Q: Which surface of the target does this binder cover? The target is the bacterial 16S rRNA methyltransferase RsmD, and the starting design is an 89-residue minibinder.

Target: MRITGGQARGRALASFKGLNIRPTPDQVREALFNILGQNLGGKSVLDLFAGTGAMGLEALSRGARRVVFVDSAFKAISIIKKNIETCGLRERTLVLRKDLRKGLPSLDLMGGIPFDLVFIDPPYRSGILPIVMAKLVEKEILAPNAIVVAETHRKEQFDKTFGNLNLIDVRAYGDTKIHFYCAET

Starting binder: DDDDVLNEEDLAAADELMDDFYEQFKEEHKDEGLSEKELVKRAEESLRRQAEQRRREKPFEDMSKEDKKSLLIMEGAVENLEFIYKMLQ

Structure prediction before any mutation:
Amino acid sequence: MRITGGQARGRALASFKGLNIRPTPDQVREALFNILGQNLGGKSVLDLFAGTGAMGLEALSRGARRVVFVDSAFKAISIIKKNIETCGLRERTLVLRKDLRKGLPSLDLMGGIPFDLVFIDPPYRSGILPIVMAKLVEKEILAPNAIVVAETHRKEQFDKTFGNLNLIDVRAYGDTKIHFYCAET
Amino acid sequence: DDDDVLNEEDLAAADELMDDFYEQFKEEHKDEGLSEKELVKRAEESLRRQAEQRRREKPFEDMSKEDKKSLLIMEGAVENLEFIYKMLQ
């Protein structure tokens, strides 16, 4: 698993040891960032269910202003910290542990700046994604025209709107769908 | 809602708790001829029992903010020991 573009391109990322969980392939992540744009300069990024941190770190490598990583698993936190060091991007990161089934951290705890880009990759068939989408809208965490990128199982049905978030694109990769939402200003 | 958020300082406290607990556990059991792998496993089990006892004594939602954080940090130290045990394969 490697960073595919930007300042940290080619850096090898640590992953979950001894687990049968497959991370998003490098080629899929590269395709997603081609859709999002090659230069993410100035953007504030939130990586929910961050896992290894690959999505957030890719964004930083491509010029994002900052990333907040959130996961409930301490092993994910350890891997995220290691990968941040490998990429040399520590100064623009914040790492939080939170059980996202119980809500989001307040914007103040996440650095006080609304997010332009949000990645959400919850466990498959957990029922969590609609809850998190609703909380993003309710808590005024999103900047104007923010993009929310949600990873789901191919067979899951999703609403075209969540409050002011409107579905603008869907891409399928094997058993995974990636939904892109945009926040209406 | 923010009562169960652990920031970088709290996460470092979990690492420190793990290190301190393990070093004390290792000293207390130094004469038992245990391998490092066995010591880590037993330390993890000992700390886990303490965390489980705290959860049995009081519902998490009824704990003070300070007690909730302290318990989550202890549980983080348990998870860190479990991770180290797996690394010793």
């Amino acid at each position: 698993m490697r960073i595919t573009g930007g300042q940290a391109r080619g850096r090898a990322l640590a992953s979950f040891k001894g687990l049968n969980i497959r991370p998003t392939p490098d080629q899929v992540r590269e395709a997603l960032f081609n859709i999002l744009g090659q230069n993410l300069g100035g953007k504030s990024v939130l990586d929910l269910f961050a896992g290894t941190g690959a999505m957030g770190l890719e964004a930083l490598s491509r010029g994002a202003r900052r990333v907040v990583f959130v996961d409930s698993a301490f092993k994910a936190i350890s891997i995220i910290k290691k990968n941040i060091e490998t990429c040399g991007l520590r100064e623009r990161t914040l790492v939080l542990r939170k059980d996202l089934r119980k809500g989001l951290p307040s914007l103040d705890l996440m650095g006080g700046i609304p997010f332009d880009l949000v990645f959400i990759d919850p466990p498959y068939r957990s029922g969590i994604l609609p809850i998190v989408m609703a909380k993003l809208v309710e808590k005024e965490i999103l900047a104007p025209n923010a993009i929310v990128v949600a990873e789901t199982h191919r067979k899951e049905q999703f609403d075209k709107t969540f409050g002011n978030l409107n579905l603008i694109d869907v891409r399928a990769y094997g058993d995974t769908k990636i939904h892109f939402y945009c926040a209406e200003t | 809602d923010d009562d169960d958020v652990l920031n970088e300082e709290d996460l470092a406290a979990a690492d420190e708790l793990m290190d301190d607990f393990y070093e004390q556990f290792k000293e207390e059991h130094k004469d038992e001829g245990l391998s490092e792998k066995e010591l880590v496993k037993r330390a993890e089990e000992s700390l886990r029992r303490q965390a489980e006892q705290r959860r049995r004594e009081k519902p998490f939602e009824d704990m003070s903010k300070e007690d909730k954080k302290s318990l989550l940090i202890m549980e983080g130290a348990v998870e860190n020991l479990e991770f180290i045990y797996k690394m010793l394969q």

A: It covers a target helix carrying F74, K75 and I77, a strand running through V95 to K98, and the nearby P105, S106 and L109. The binder's opening loop lies along that strand, while its first and third helices meet the target helix. All structures and binding outcomes here are computed predictions, with no experimental measurement behind them.

Q: What happens with the binder substitutions N7M, E8M and E79R?

A: N7 grazes the target strand, while E8 and E79 hydrogen-bond to the backbones of target V95 and F74, respectively. Predicted binding is greatly reduced, and the candidate has no reliable placement. Losing both glutamates' hydrogen bonds may be responsible.

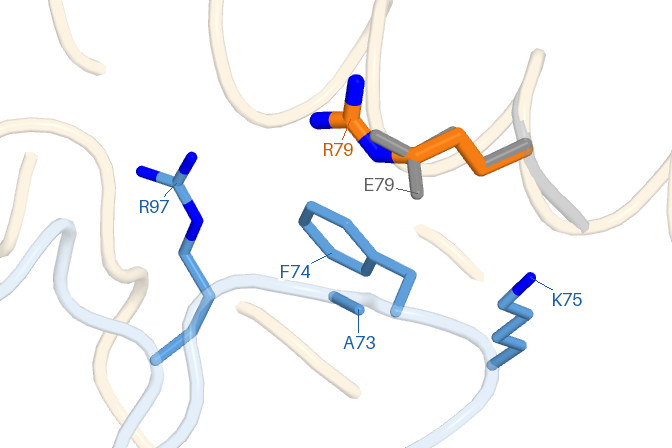
E79R overlaid on the parent's pose, with the old side chain gray, the new one orange and target A73, F74, K75 and R97 blue. Here and below, any dashes link polar atoms that lie close in one sampled model; some don't hold up in repeat predictions, and the text doesn't count them.

Q: What about N7T with L11F?

A: Loop residue N7 brushes target V95 and L96, and L11, in the first helix, rests against target F74 and I77. Predicted binding is improved, and this becomes the parent sequence for further substitutions. T7 packs against target L96, and F11 adds target V95, L96 and R97. Binder A14 now meets target F74, while E8 trades target V95 for a salt bridge with target K81. Broader packing probably helps, though neither substitution can be credited alone.

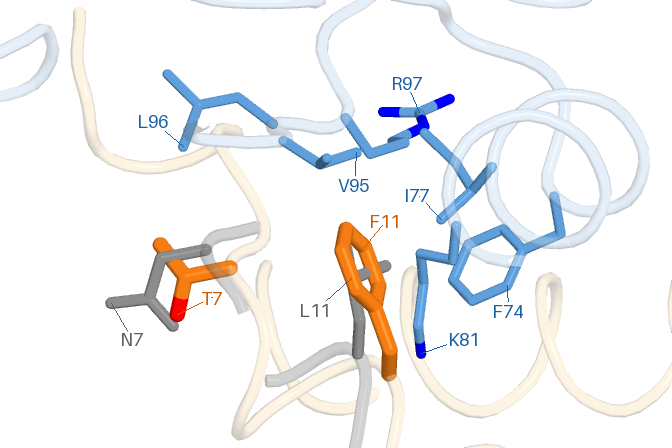
L11F and N7T with target F74, I77, V95, L96 and R97.

Q: And Q53E with R55F?

A: Both sit in the second helix, without lasting target contact. Predicted binding is essentially unchanged, so the parent sequence stays. The new side chains do not engage the target either, which likely explains it.

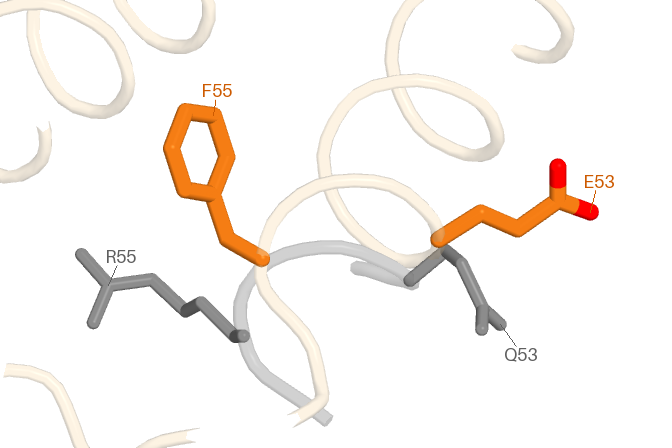
R55F and Q53E, with the old binder overlaid on the new pose and no target residue close enough to draw.

Q: How do E16K and K86E fare?

A: E16, in the first helix, is off the interface, while K86, in the third, puts a positive charge near target K75. The modelled interaction gets stronger, and both substitutions join the parent sequence. E86 forms a salt bridge with target K75, and K16 makes no steady contact. Turning repulsion into attraction is the likeliest reason, although K86E is not tested alone.

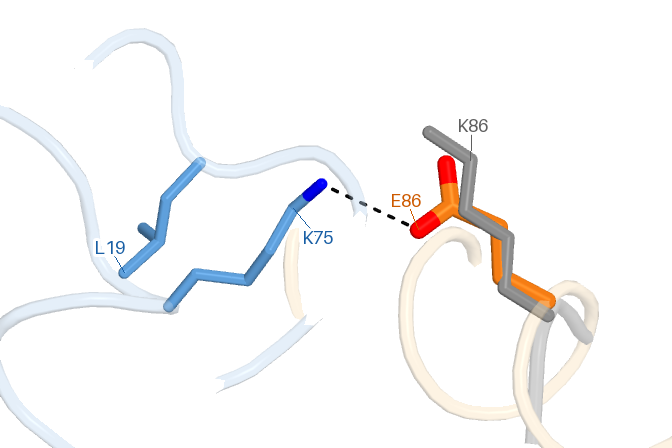
K86E with target L19 and K75.

Q: What do D2Y, L6V and E8A do?

A: D2 hydrogen-bonds to target S106, and E8 pairs with target K81. Loop residue L6 packs against target F74 and R97, sharing a backbone hydrogen bond with the latter. The modelled interaction gets much weaker, leaving no trustworthy pose. Disturbing three attachment points together may release this end of the binder.

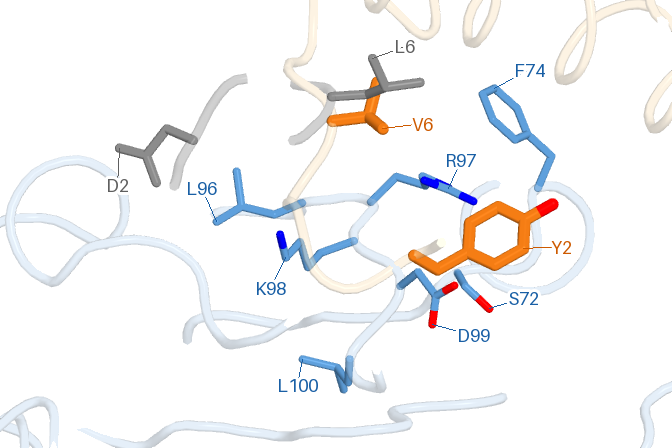
D2Y and L6V overlaid on the parent's pose, near target F74, L96, R97 and K98.

Q: Suppose the candidate carries L6I and D31G?

A: L6 lies against target F74 and R97, and D31 is in a loop off the interface. Predicted binding is sharply reduced. I6 keeps leucine's contacts, binder A14 loses target F74, and binder E61 gains a salt bridge with target K102. These shifts do not readily explain so large a drop.

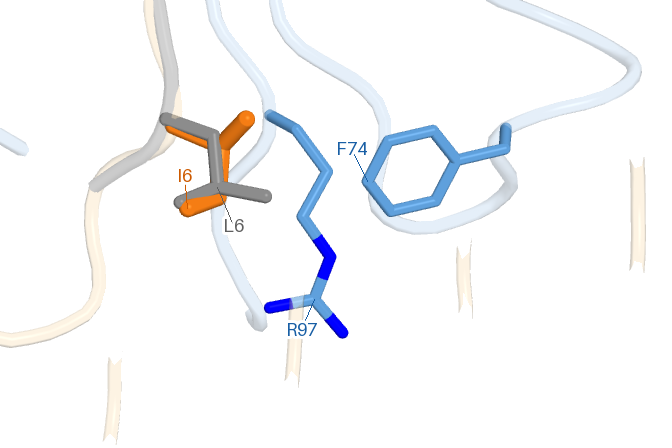
L6I beside target F74 and R97.

Q: What about L6F and E86L?

A: L6 touches target F74 and R97, and E86 pairs with target K75. Here predicted binding is greatly reduced. F6 retains the contacts, but L86 cannot form the salt bridge, and binder E79 loses its hydrogen bond to target F74. Both the missing charge and the bulkier ring could contribute.

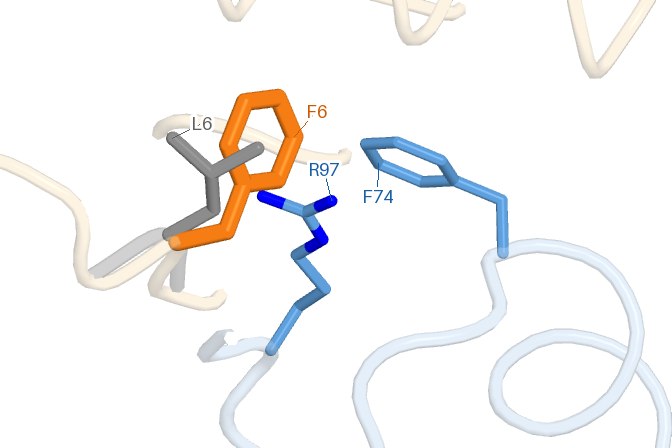
L6F with target F74 and R97.

Q: And L6M with E57G?

A: L6 sits on target F74 and R97, while E57, in the second helix, has no stable partner on the target. The modelled interaction gets weaker. M6 holds the same contacts and binder E79 gains a salt bridge with target R97, but binder A14 leaves target F74. Flexible methionine may fit less snugly, or glycine may loosen the helix.

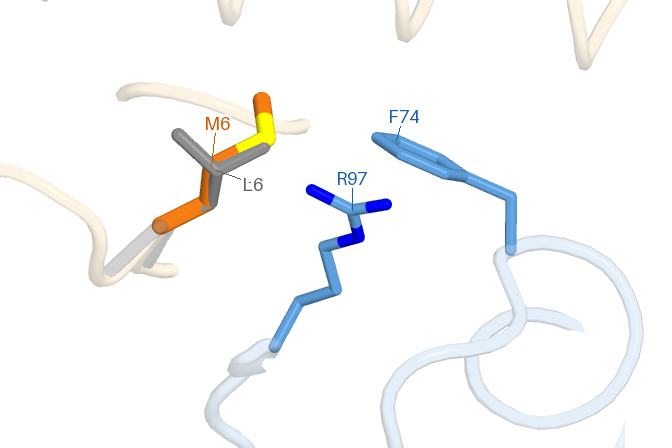
L6M next to target F74 and R97.

Q: How does a candidate with D4H, L72F and E79I compare?

A: Loop residue D4 forms a salt bridge with target K98. In the third helix, L72 skims target F74 and R97, and E79 hydrogen-bonds to the backbone of target F74. Predicted binding is heavily reduced, with no dependable placement. Removing two acidic anchors is a plausible cause, as is crowding by the new ring.

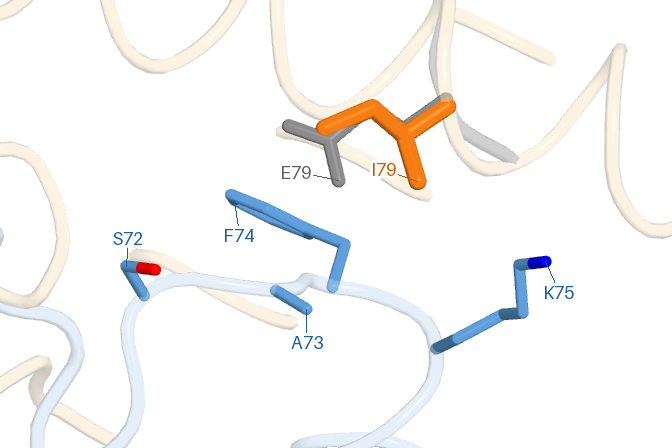
E79I overlaid on the parent's pose, near target S72, A73, F74 and K75.

Q: What comes of F11L, N80L and M87E?

A: F11 spans target F74, I77 and V95 through R97. In the third helix, N80 only brushes target F74 and S78, and M87 makes no steady contact. Predicted binding is improved, and all three enter the parent sequence. L11 touches target F74, I77, K81 and V95, L80 packs against target F74, and E87 stays free. Binder E8 gives up target K81 to touch target L94 and regain its hydrogen bond to target V95. Extra hydrophobic cover on target F74 may be the gain, and the earlier improvement may not have depended on phenylalanine.

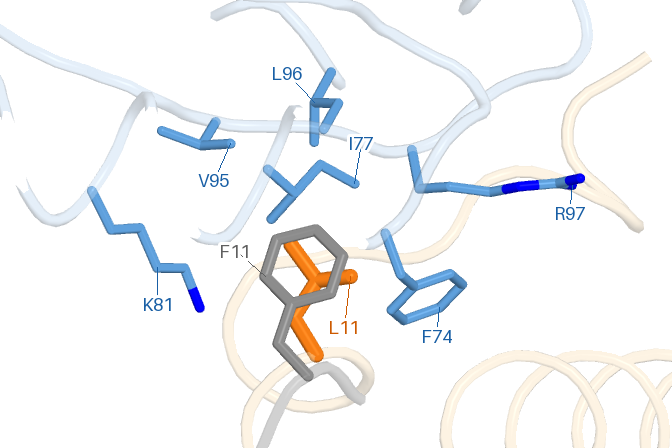
F11L among target F74, I77, K81 and V95.

Q: What about L6I, L11F and P59E together?

A: L6 and L11 both touch target F74, with L11 also reaching target V95, while P59 is in a loop off the interface. The modelled interaction gets weaker. I6 keeps its contacts, E59 makes none, and F11 swaps target V95 for S78. Binder D1 loses its hydrogen bond to target K98 and E8 leaves target L94, suggesting a looser hold on the strand.

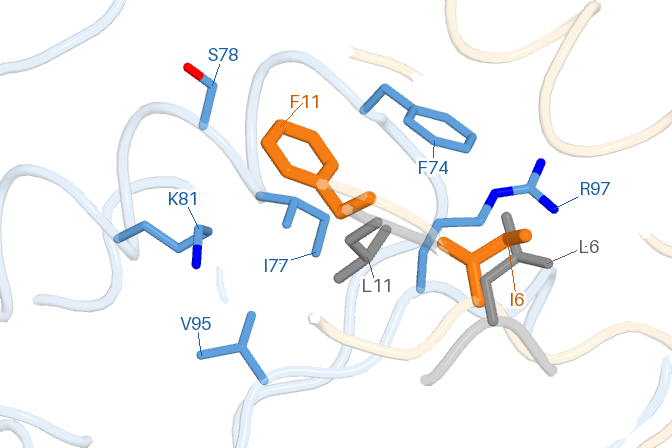
L11F and L6I with target F74, I77, S78, V95 and R97.

Q: And L6Y with E8I?

A: L6 contacts target F74 and R97, while E8 touches target L94 and bonds to the backbone of target V95. Predicted binding is greatly reduced. Y6 preserves its contacts, but I8 merely grazes target V95, and binder L11 loses target K81 and V95. Isoleucine's side chain cannot hydrogen-bond, which may unseat the first helix.

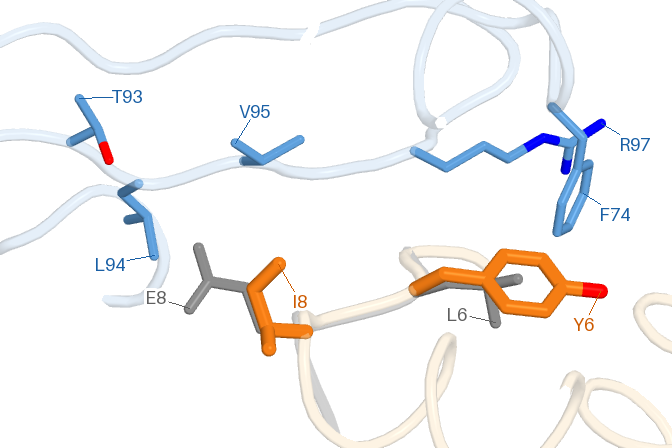
L6Y and E8I with target F74, L94, V95 and R97.

Q: What if L6I and L11F come without P59E?

A: The two leucines share target F74, with L6 also on target R97 and L11 on target I77, K81 and V95. Predicted binding is reduced. I6 keeps its partners, F11 again trades target V95 for S78, and binder A14 loses target F74. The pair appears to fit less well regardless of P59E.

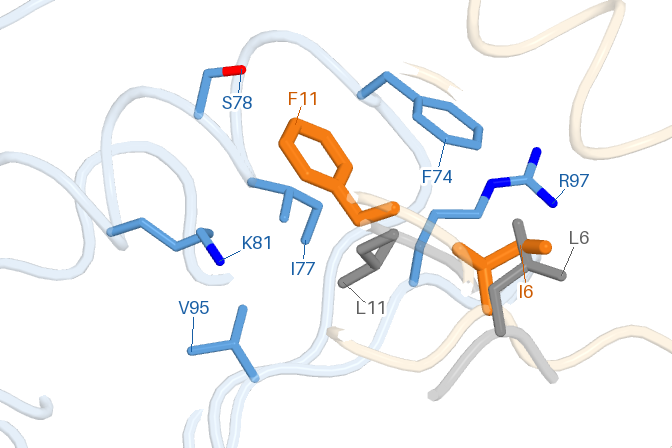
L11F and L6I among target F74, S78, K81, V95 and R97.

Q: How about L6I with A14V?

A: Both L6 and the first helix's A14 touch target F74. The modelled interaction weakens. Both replacements still reach that ring, but binder L11 loses target K81 and V95, and binder E86 loses its salt bridge. The branched side chains may nudge the helices out of place.

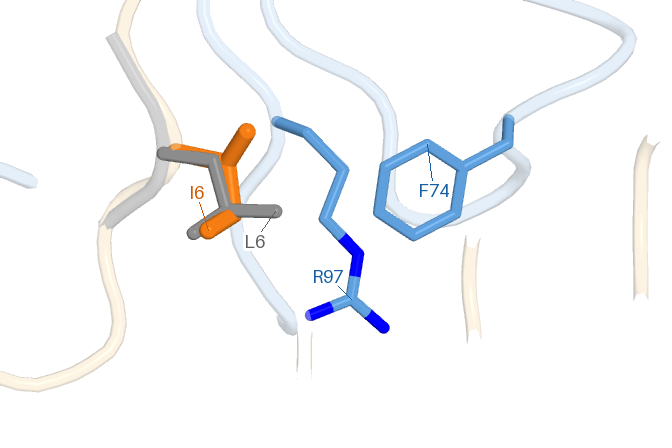
L6I against target F74 and R97.

Q: And D1S with L6I?

A: D1, at the binder's tip, makes a backbone hydrogen bond to target K98, and L6 engages target F74 and R97. Predicted binding is sharply reduced. S1 hardly reaches target K98, I6 keeps its contacts, and binder L11 loses target K81. A less secure tip may add to a cost from isoleucine.

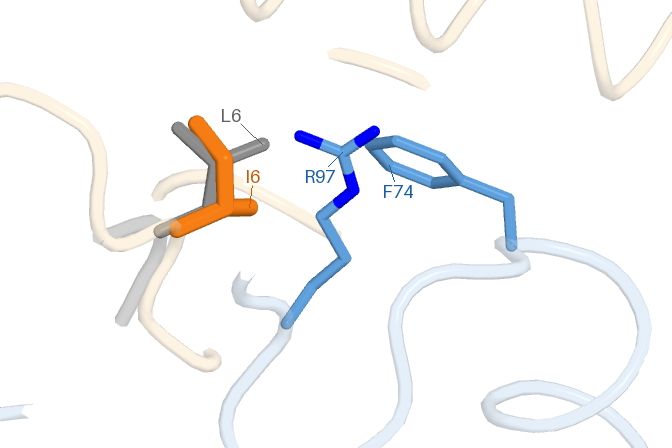
L6I near target F74 and R97.

Q: What do E8Q, L11K and L72V give?

A: E8 bonds to the target strand, L11 bridges the target's helix and strand, and L72 lightly touches target F74 and R97. The modelled interaction gets far weaker, and no credible pose emerges. Lysine in a hydrophobic patch beside target K81 is a likely problem, though its effect is not isolated.

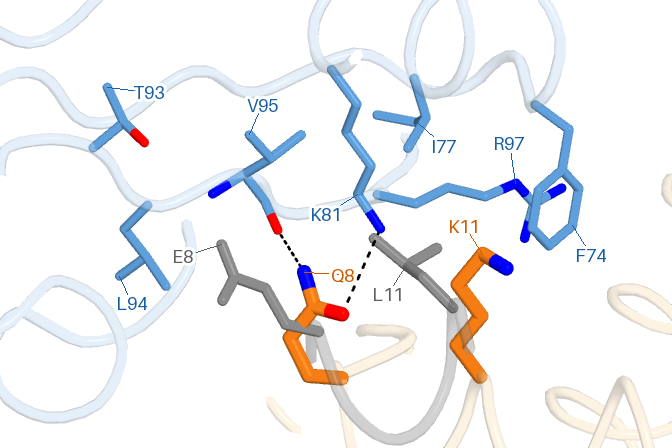
L11K and E8Q overlaid on the parent's pose, near target F74, I77, K81, L94 and V95.

Q: What about L6I and D10E?

A: L6 packs against target F74 and R97, while D10, in the first helix, has no lasting contact. Predicted binding is reduced. E10 stays free, I6 holds target R97 but loses F74, and binder L11 loses target K81. Poorer packing against the target helix may be the reason.

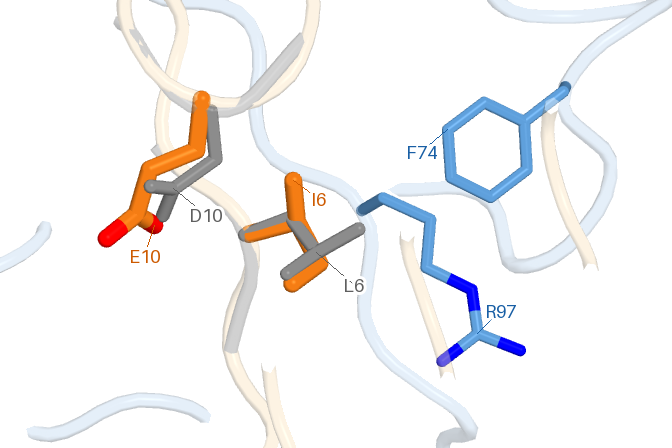
L6I and D10E with target F74 and R97.

Q: And L6I with A12E?

A: L6 has those same two partners, and A12, in the first helix, has none on the target. The modelled interaction gets much weaker. I6 retains its contacts and E12 makes none, yet binder L11 loses target K81 and V95, and A14 loses target F74. The first helix may sit less closely.

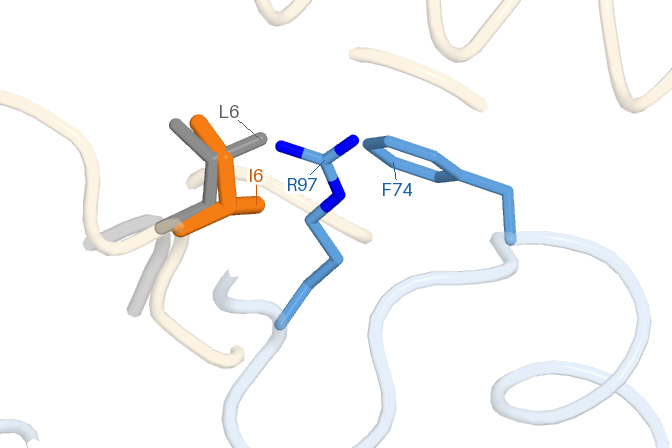
L6I alongside target F74 and R97.

Q: Which candidate is best overall?

A: It is the one carrying N7T, E16K, N80L, K86E and M87E, with position 11 back at leucine. Its predicted binding is greatly improved over the start, and its interface is modelled with confidence.

Final binder: DDDDVLTEEDLAAADKLMDDFYEQFKEEHKDEGLSEKELVKRAEESLRRQAEQRRREKPFEDMSKEDKKSLLIMEGAVELLEFIYEELQ

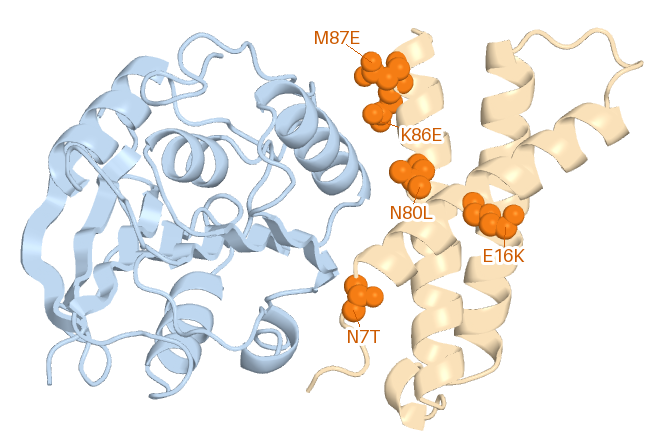
The whole final complex, with the target pale blue, the binder pale orange and side chains that differ from the start as orange spheres.

Q: So what does this target want from a binder?

A: The predictions favor hydrophobic cover around target F74 from binder L6, L11, A14 and L80, with F83 on the same target helix. They also favor acidic residues around that patch: D2 at target S106, D4 at target K98, E86 at target K75, and E8 and E79 bonding to the target backbone. Backbone hydrogen bonds from binder D1 and L6, plus packing by V5, hold the opening loop along the strand.

Leucine looks safest at binder position 6, since every candidate replacing it has reduced predicted binding, although each carries other substitutions too. Position 11 accommodates leucine or phenylalanine, depending on its neighbours. With the same caution about combined substitutions, the predictions argue against lysine at binder position 11 or 86, and against removing the acidic anchors.